A binder for this site on the ribosomal silencing factor RsfS from Acidobacteriota had to cover aromatic and aliphatic side chains spread over strands, loops and a helix, while accommodating the acidic groups and polar loop backbone among them. Burying oily surface generally pays, but burying a polar group without a partner has a cost. All structures and binding outcomes described here were computed, and none was measured.

Target sequence: MQLNRKVALVLEAAADKKAEDPVALNLKGIASFTDAFVILGGNQRRQTQAICDAVIERLEQKGERPGHVEGYPLGDWILIDFADLIVHVFTRETRDFYKLEMLWGDAPRMAAEGPGSRRNKGASAARKG

Starting design, a helical minibinder of 63 residues: SPEEERKIQNSKKEFANILRDHLGIDVTDEELTPEILRKLIKDPKVPDFLKYMLRQLKKKIEQ

Backbone model:
């Protein structure tokens, strides 16, 4: 499967579980060990585990299985390794502490369904506020 | 290959920055040898997601 399609499926599954502040980073040419990060937030362990389960299930439906999952039982951060993509699911507190997306801040962002990205399409009056 | 070596050096720089800035572990990118990475992977101050990523870096350096 193409990388940006994997990223899109991850973001869709995460949105279904109300993941917070998704960030997708393009690491091609930057990192030796993967080609992209997706960084997702949840408010607590139950939500981070639910996001992780949804991501894994969604990609499995398209024939993509993770090679490794780290940190699932504690759930304050969960790492899901899809080889060319690594997904990080943090609780808010853990995300604020590490600020992983800031550490690779020079990496180009990939198309993510962030708070403003879709809302600029067409001047919808109903979207004011 | 020269391209792969460049990506390894970039990854070393990013991990050295994380280790210094967030964990207070004073290492340079040149010091991130397989031996030092092995020690960091076992260091209880290093969070598990970072240990996993350091393992992936170590594999790339050794291959």
């Amino acid at each position: 499967m193409q990388l940006n399609r994997k990223v899109a499926l991850v973001l869709e599954a995460a949105a279904d579980k109300k993941a917070e502040d998704p960030v997708a980073l393009n690491l091609k040419g930057i990192a030796s060990f993967t080609d992209a990060f997706v960084i997702l937030g949840g408010n607590q362990r139950r939500q981070t585990q639910a996001i992780c389960d949804a991501v894994i299930e969604r990609l499995e439906q398209k024939g993509e299985r993770p090679g490794h999952v780290e940190g699932y039982p504690l759930g304050d951060w969960i790492l899901i390794d899809f080889a060319d993509l690594i997904v990080h699911v943090f609780t808010r507190e853990t995300r604020d502490f590490y600020k992983l997306e800031m550490l690779w801040g020079d990496a180009p962002r990939m198309a993510a369904e962030g708070p403003g990205s879709r809302r600029n399409k067409g001047a919808s009056a109903a979207r004011k506020g | 290959s020269p391209e792969e070596e460049r990506k390894i050096q970039n990854s070393k720089k990013e991990f050295a920055n994380i280790l210094r800035d967030h964990l207070g572990i004073d290492v340079t990118d040149e010091e991130l040898t397989p031996e030092i990475l092995r020690k960091l992977i076992k260091d209880p101050k290093v969070p598990d997601f970072l240990k996993y990523m350091l393992r992936q870096l170590k594999k790339k350096i050794e291959q």

Each variant was compared with the baseline, the best design up to that point. The first changed Y to G at position 52, in the binder's third helix, where the tyrosine lay against target H68, L79 and D81 and hydrogen-bonded to D81. In short, binding was predicted to be worse. No reliable pose emerged, but glycine presumably gave up both the ring's contacts and some helix stability.

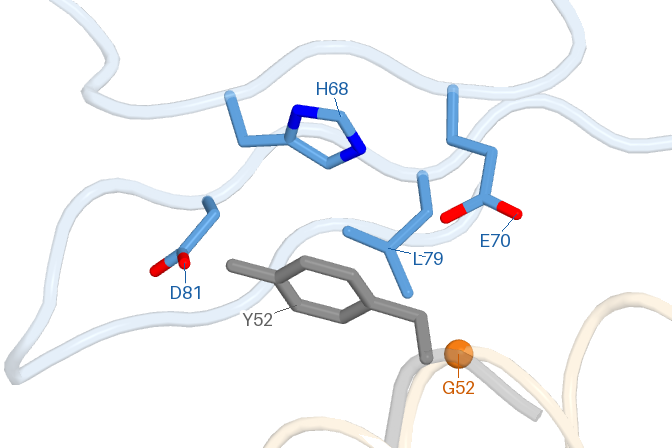
Y to G at position 52, with the old side chain gray, the new residue orange, and target H68, E70, L79 and D81 blue. Each close-up shows one of several predicted models, with close polar atoms joined by dashes; a bond that most other predictions lack is treated as absent in the text.

In the first helix, S to D at position 11 replaced a serine that touched target F33 and hydrogen-bonded to the side chain and backbone of target S32. Incorporating it boosted predicted affinity greatly, and this variant became the baseline. Aspartate kept those interactions and also reached target A31. Its charged carboxylate probably accepted hydrogen bonds from this loop more strongly than a hydroxyl could.

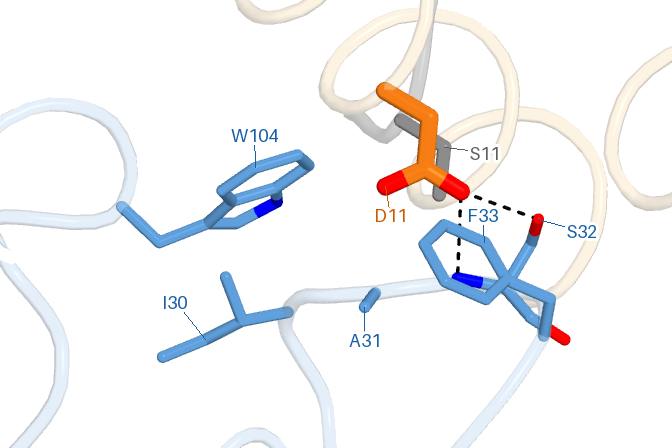
S to D at position 11, with target I30, A31, S32, F33 and W104.

One helical turn away, K to Y at position 7 changed a lysine that ran along target G29, I30, A31 and S32. Carrying tyrosine, the binder was expected to attach far less firmly. The ring met only G29 and S32, and binder K60 lost touch with target F33. A rigid ring seemed unable to follow the loop as lysine had.

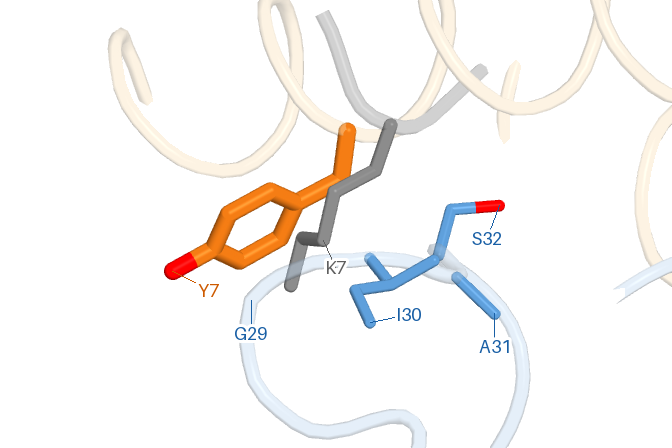
K to Y at position 7, beside target G29 through S32.

E to D at position 14 shortened a first-helix side chain that rested on target L103 and W104. With this change, the modelled hold loosened. Aspartate hydrogen-bonded to W104, which binder I18 now also touched, but it no longer reached L103. Glutamate's extra length may have mattered more than those gains.

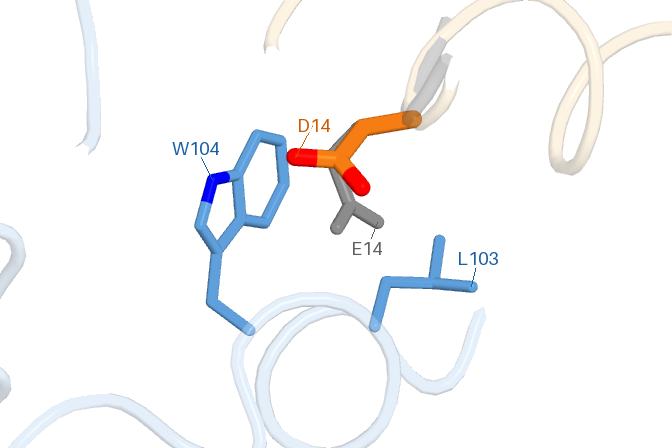
E to D at position 14, with target L103 and W104.

Near the end of the third helix, K to R at position 60 replaced a lysine touching target S32 and F33. Predicted affinity stayed about where it was, and lysine was retained. Arginine kept both neighbours and added a hydrogen bond to the S32 backbone, perhaps worth little in competition with water.

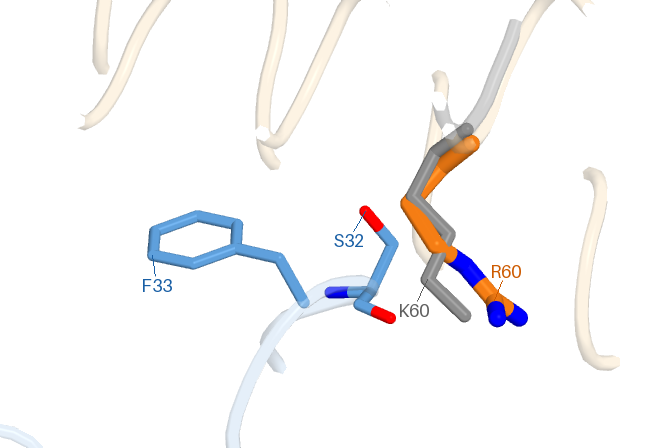
K to R at position 60, with target S32 and F33.

F to R at position 15 exchanged a first-helix ring that sat against target F33 and W104. The prediction came down to much worse binding. The complex could not be modelled with confidence, though a charged group was plausibly a poor substitute for phenylalanine in this hydrophobic spot.

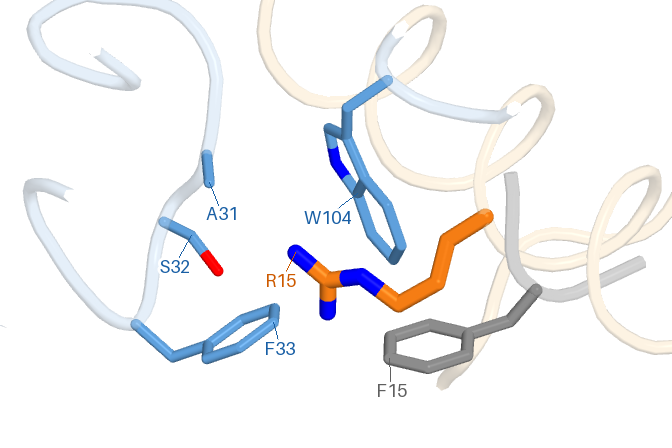
F to R at position 15, laid onto the baseline pose beside target A31, S32, F33 and W104.

Farther along that helix, H to F at position 22 replaced a histidine that touched target F97 and Y98 and hydrogen-bonded to the F97 backbone. Introducing phenylalanine reduced computed affinity. It made no hydrogen bond and only grazed those residues, suggesting that the larger ring fitted poorly.

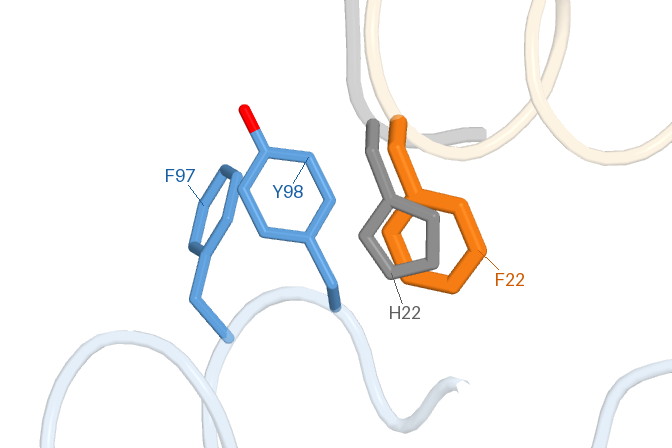
H to F at position 22, with target F97 and Y98.

K to R at position 7 preserved the charge of the lysine lying along target G29 through S32. With arginine, the binder was predicted to attach less firmly. It touched the same residues, so the contacts did not explain the result.

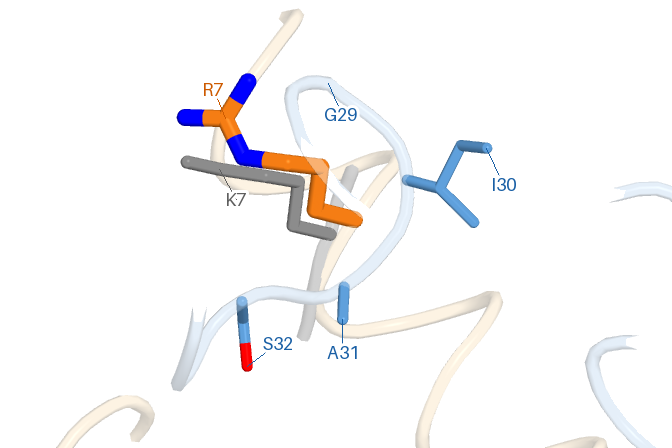
K to R at position 7, beside target G29 through S32.

Y to A at position 52 trimmed the tyrosine that met target H68, L79 and D81 down to a methyl group. The binder's hold weakened in the prediction. Alanine touched only target E70. Since alanine suits helices, the missing ring and D81 hydrogen bond were likelier causes than a destabilized backbone.

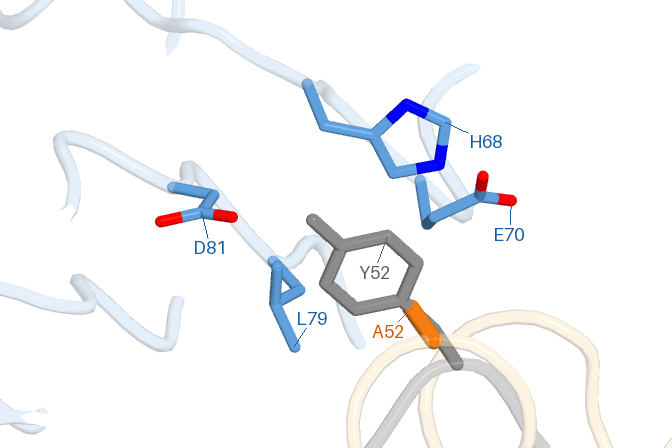
Y to A at position 52, with target H68, E70, L79 and D81.

In the binder loop before the third helix, P to W at position 47 replaced a proline resting on target Y98. Expected affinity fell sharply. No dependable pose was found; tryptophan may have been too bulky, or the loop may have needed proline's stiffness.

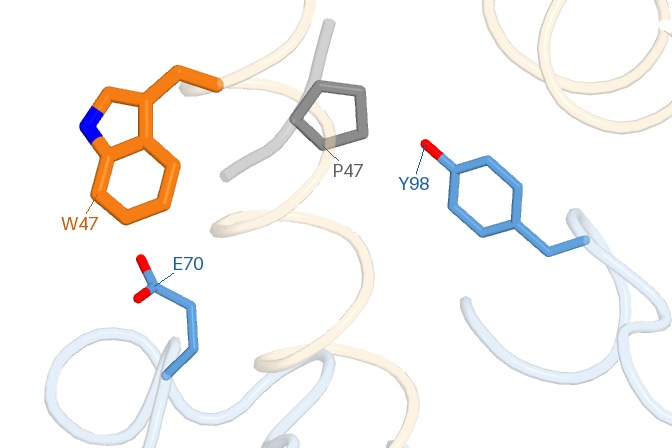
P to W at position 47, laid onto the baseline pose near target E70 and Y98.

H to A at position 22 removed the ring that contacted target F97 and Y98, along with its hydrogen bond to the F97 backbone. The upshot was better predicted binding, and the change joined D11 in the binder's baseline. Alanine still touched Y98. Taken with the phenylalanine result, this suggested that a small side chain fitted more comfortably than a ring, even at the price of a hydrogen bond.

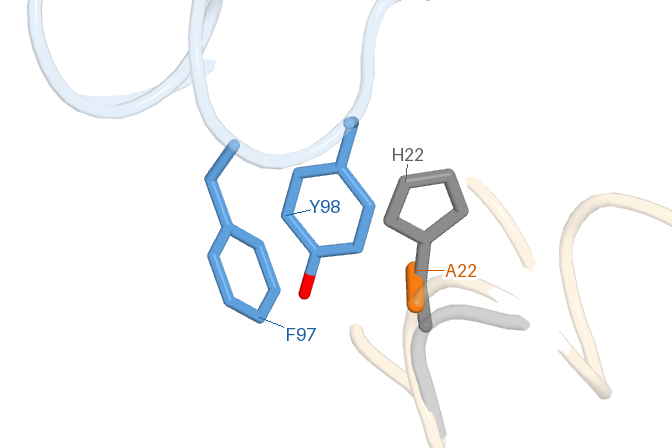
H to A at position 22, with target F97 and Y98.

K to H at position 7 put a short, polar ring in place of the lysine spanning target G29 through S32. Incorporating it lowered predicted affinity. Histidine kept those neighbours and even hydrogen-bonded to the G29 backbone, leaving the decline unexplained by the contacts.

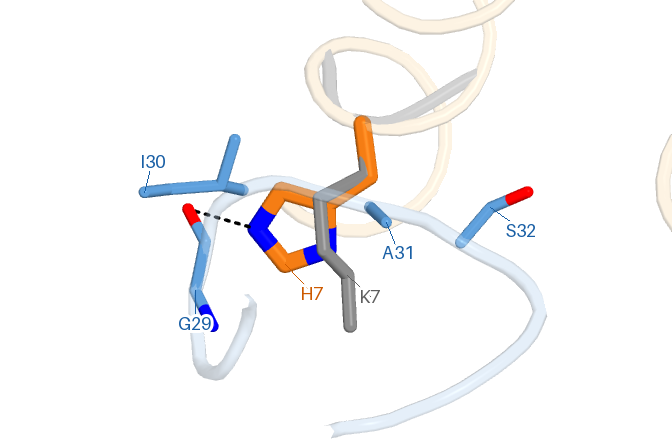
K to H at position 7, beside target G29 through S32.

P to R at position 47 swapped the loop proline on target Y98 for a long, charged side chain. Carrying it, the binder was expected to attach much less firmly. Its placement on the target was uncertain. That both arginine and tryptophan fared badly pointed to a need for proline's compact shape or constrained backbone.

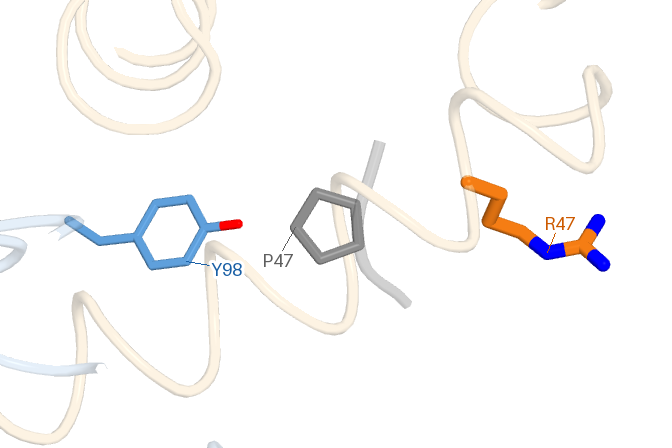
P to R at position 47, laid onto the baseline pose near target Y98.

Y to Q at position 52 substituted a flexible amide for the ring against target H68, L79 and D81. With glutamine, the modelled hold loosened greatly. It hydrogen-bonded to H68 and touched target E70 and L79, while binder Q56 took up a hydrogen bond to D81 and binder N10 lost one to the backbone of target I30. The new polar contacts apparently could not replace tyrosine, though why glutamine fared worse than glycine or alanine remained unclear.

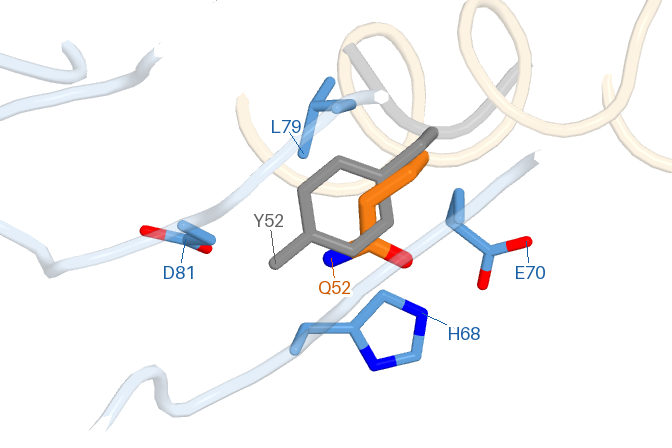
Y to Q at position 52, with target H68, E70, L79 and D81.

Near the start of the third helix, F to P at position 49 replaced a ring lying against target W77 and Y98. Predicted affinity rose sharply, and this variant became the baseline. Proline met target W77 and L79. Binder P47 and L50 also gained contact with W77, and binder M53 with target F33, although binder N10 lost its hydrogen bond to the target I30 backbone. Proline is often tolerated in a helix's first turn, and its smaller size probably let its neighbours settle onto the target's sheet.

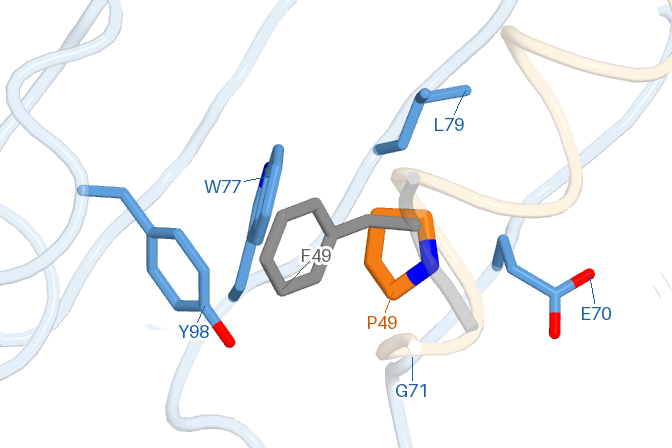
F to P at position 49, with target E70, G71, W77, L79 and Y98.

K to A at position 60 cut back the lysine beside target S32 and F33. In brief, binding was predicted to be about the same, and the baseline kept lysine. Alanine only brushed S32, implying, as arginine had, that contacts from this position contributed little.

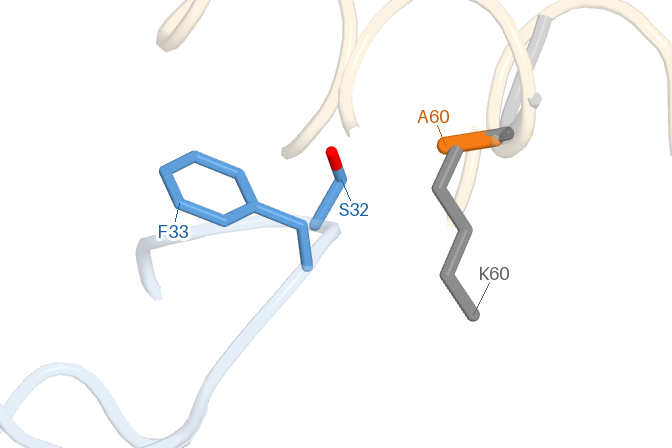
K to A at position 60, with target S32 and F33.

M to F at position 53 changed a third-helix methionine nestled among target F33, F37, W77, L79 and H88. Bringing in the ring reduced computed affinity. Phenylalanine kept these contacts and added target I86, but binder Q56 and K60 both lost touch with F33, while K60 gained a hydrogen bond to the target S32 backbone. The stiffer side chain may have nudged the helix out of its seat.

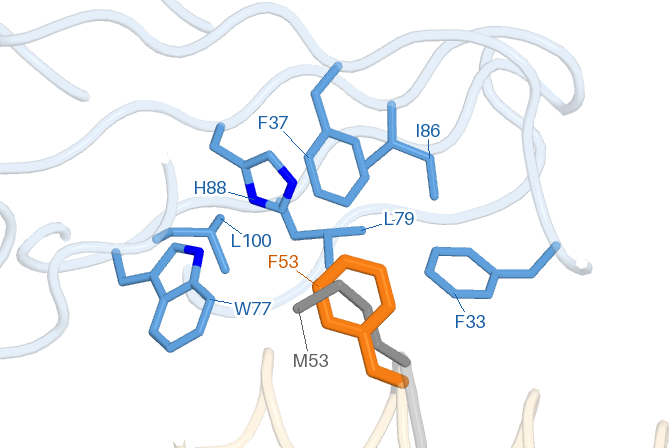
M to F at position 53, with target F33, F37, W77, L79, I86, H88 and L100.

The best design overall combined S to D at position 11, H to A at position 22 and F to P at position 49. It was predicted to bind far better than the starting design, and its interface was modelled with confidence.

Final sequence: SPEEERKIQNDKKEFANILRDALGIDVTDEELTPEILRKLIKDPKVPDPLKYMLRQLKKKIEQ

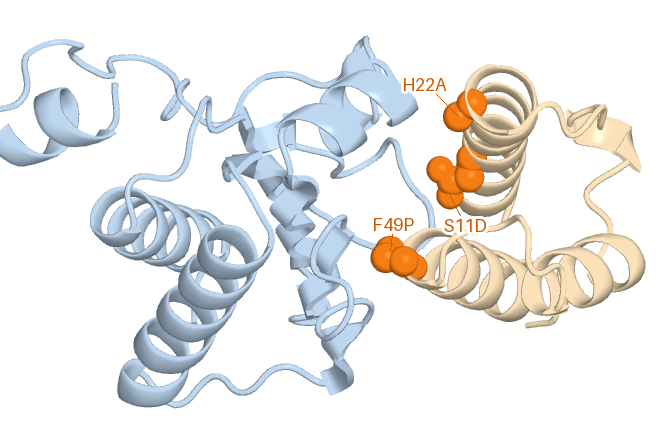
The final complex, with the target pale blue, the binder pale orange and the side chains that differ from the start as orange spheres.

On the binder's first helix, the predictions favored aspartate at 11, which hydrogen-bonded to target S32 and W104 in the final model, and lysine at 7 along the target loop from G29 to S32. They preferred glutamate's reach at 14, phenylalanine at 15 against target F33 and W104, and a small residue at 22 beside target Y98. Toward the target's sheet, they favored compact prolines at binder positions 47 and 49 around target W77, tyrosine at 52 to cover target L79 and hydrogen-bond to target D81, and flexible methionine at 53 in the largely hydrophobic patch. Position 60 tolerated both substitutions tried.

The predictions argued against rings or arginine at 7, a positive charge at 15, aromatic bulk at 22, 49 or 53, and giving up the binder's P47 or Y52. An added hydrogen bond alone was a poor guide to predicted affinity, which seemed to depend more on side chains whose size and shape let their neighbours fit.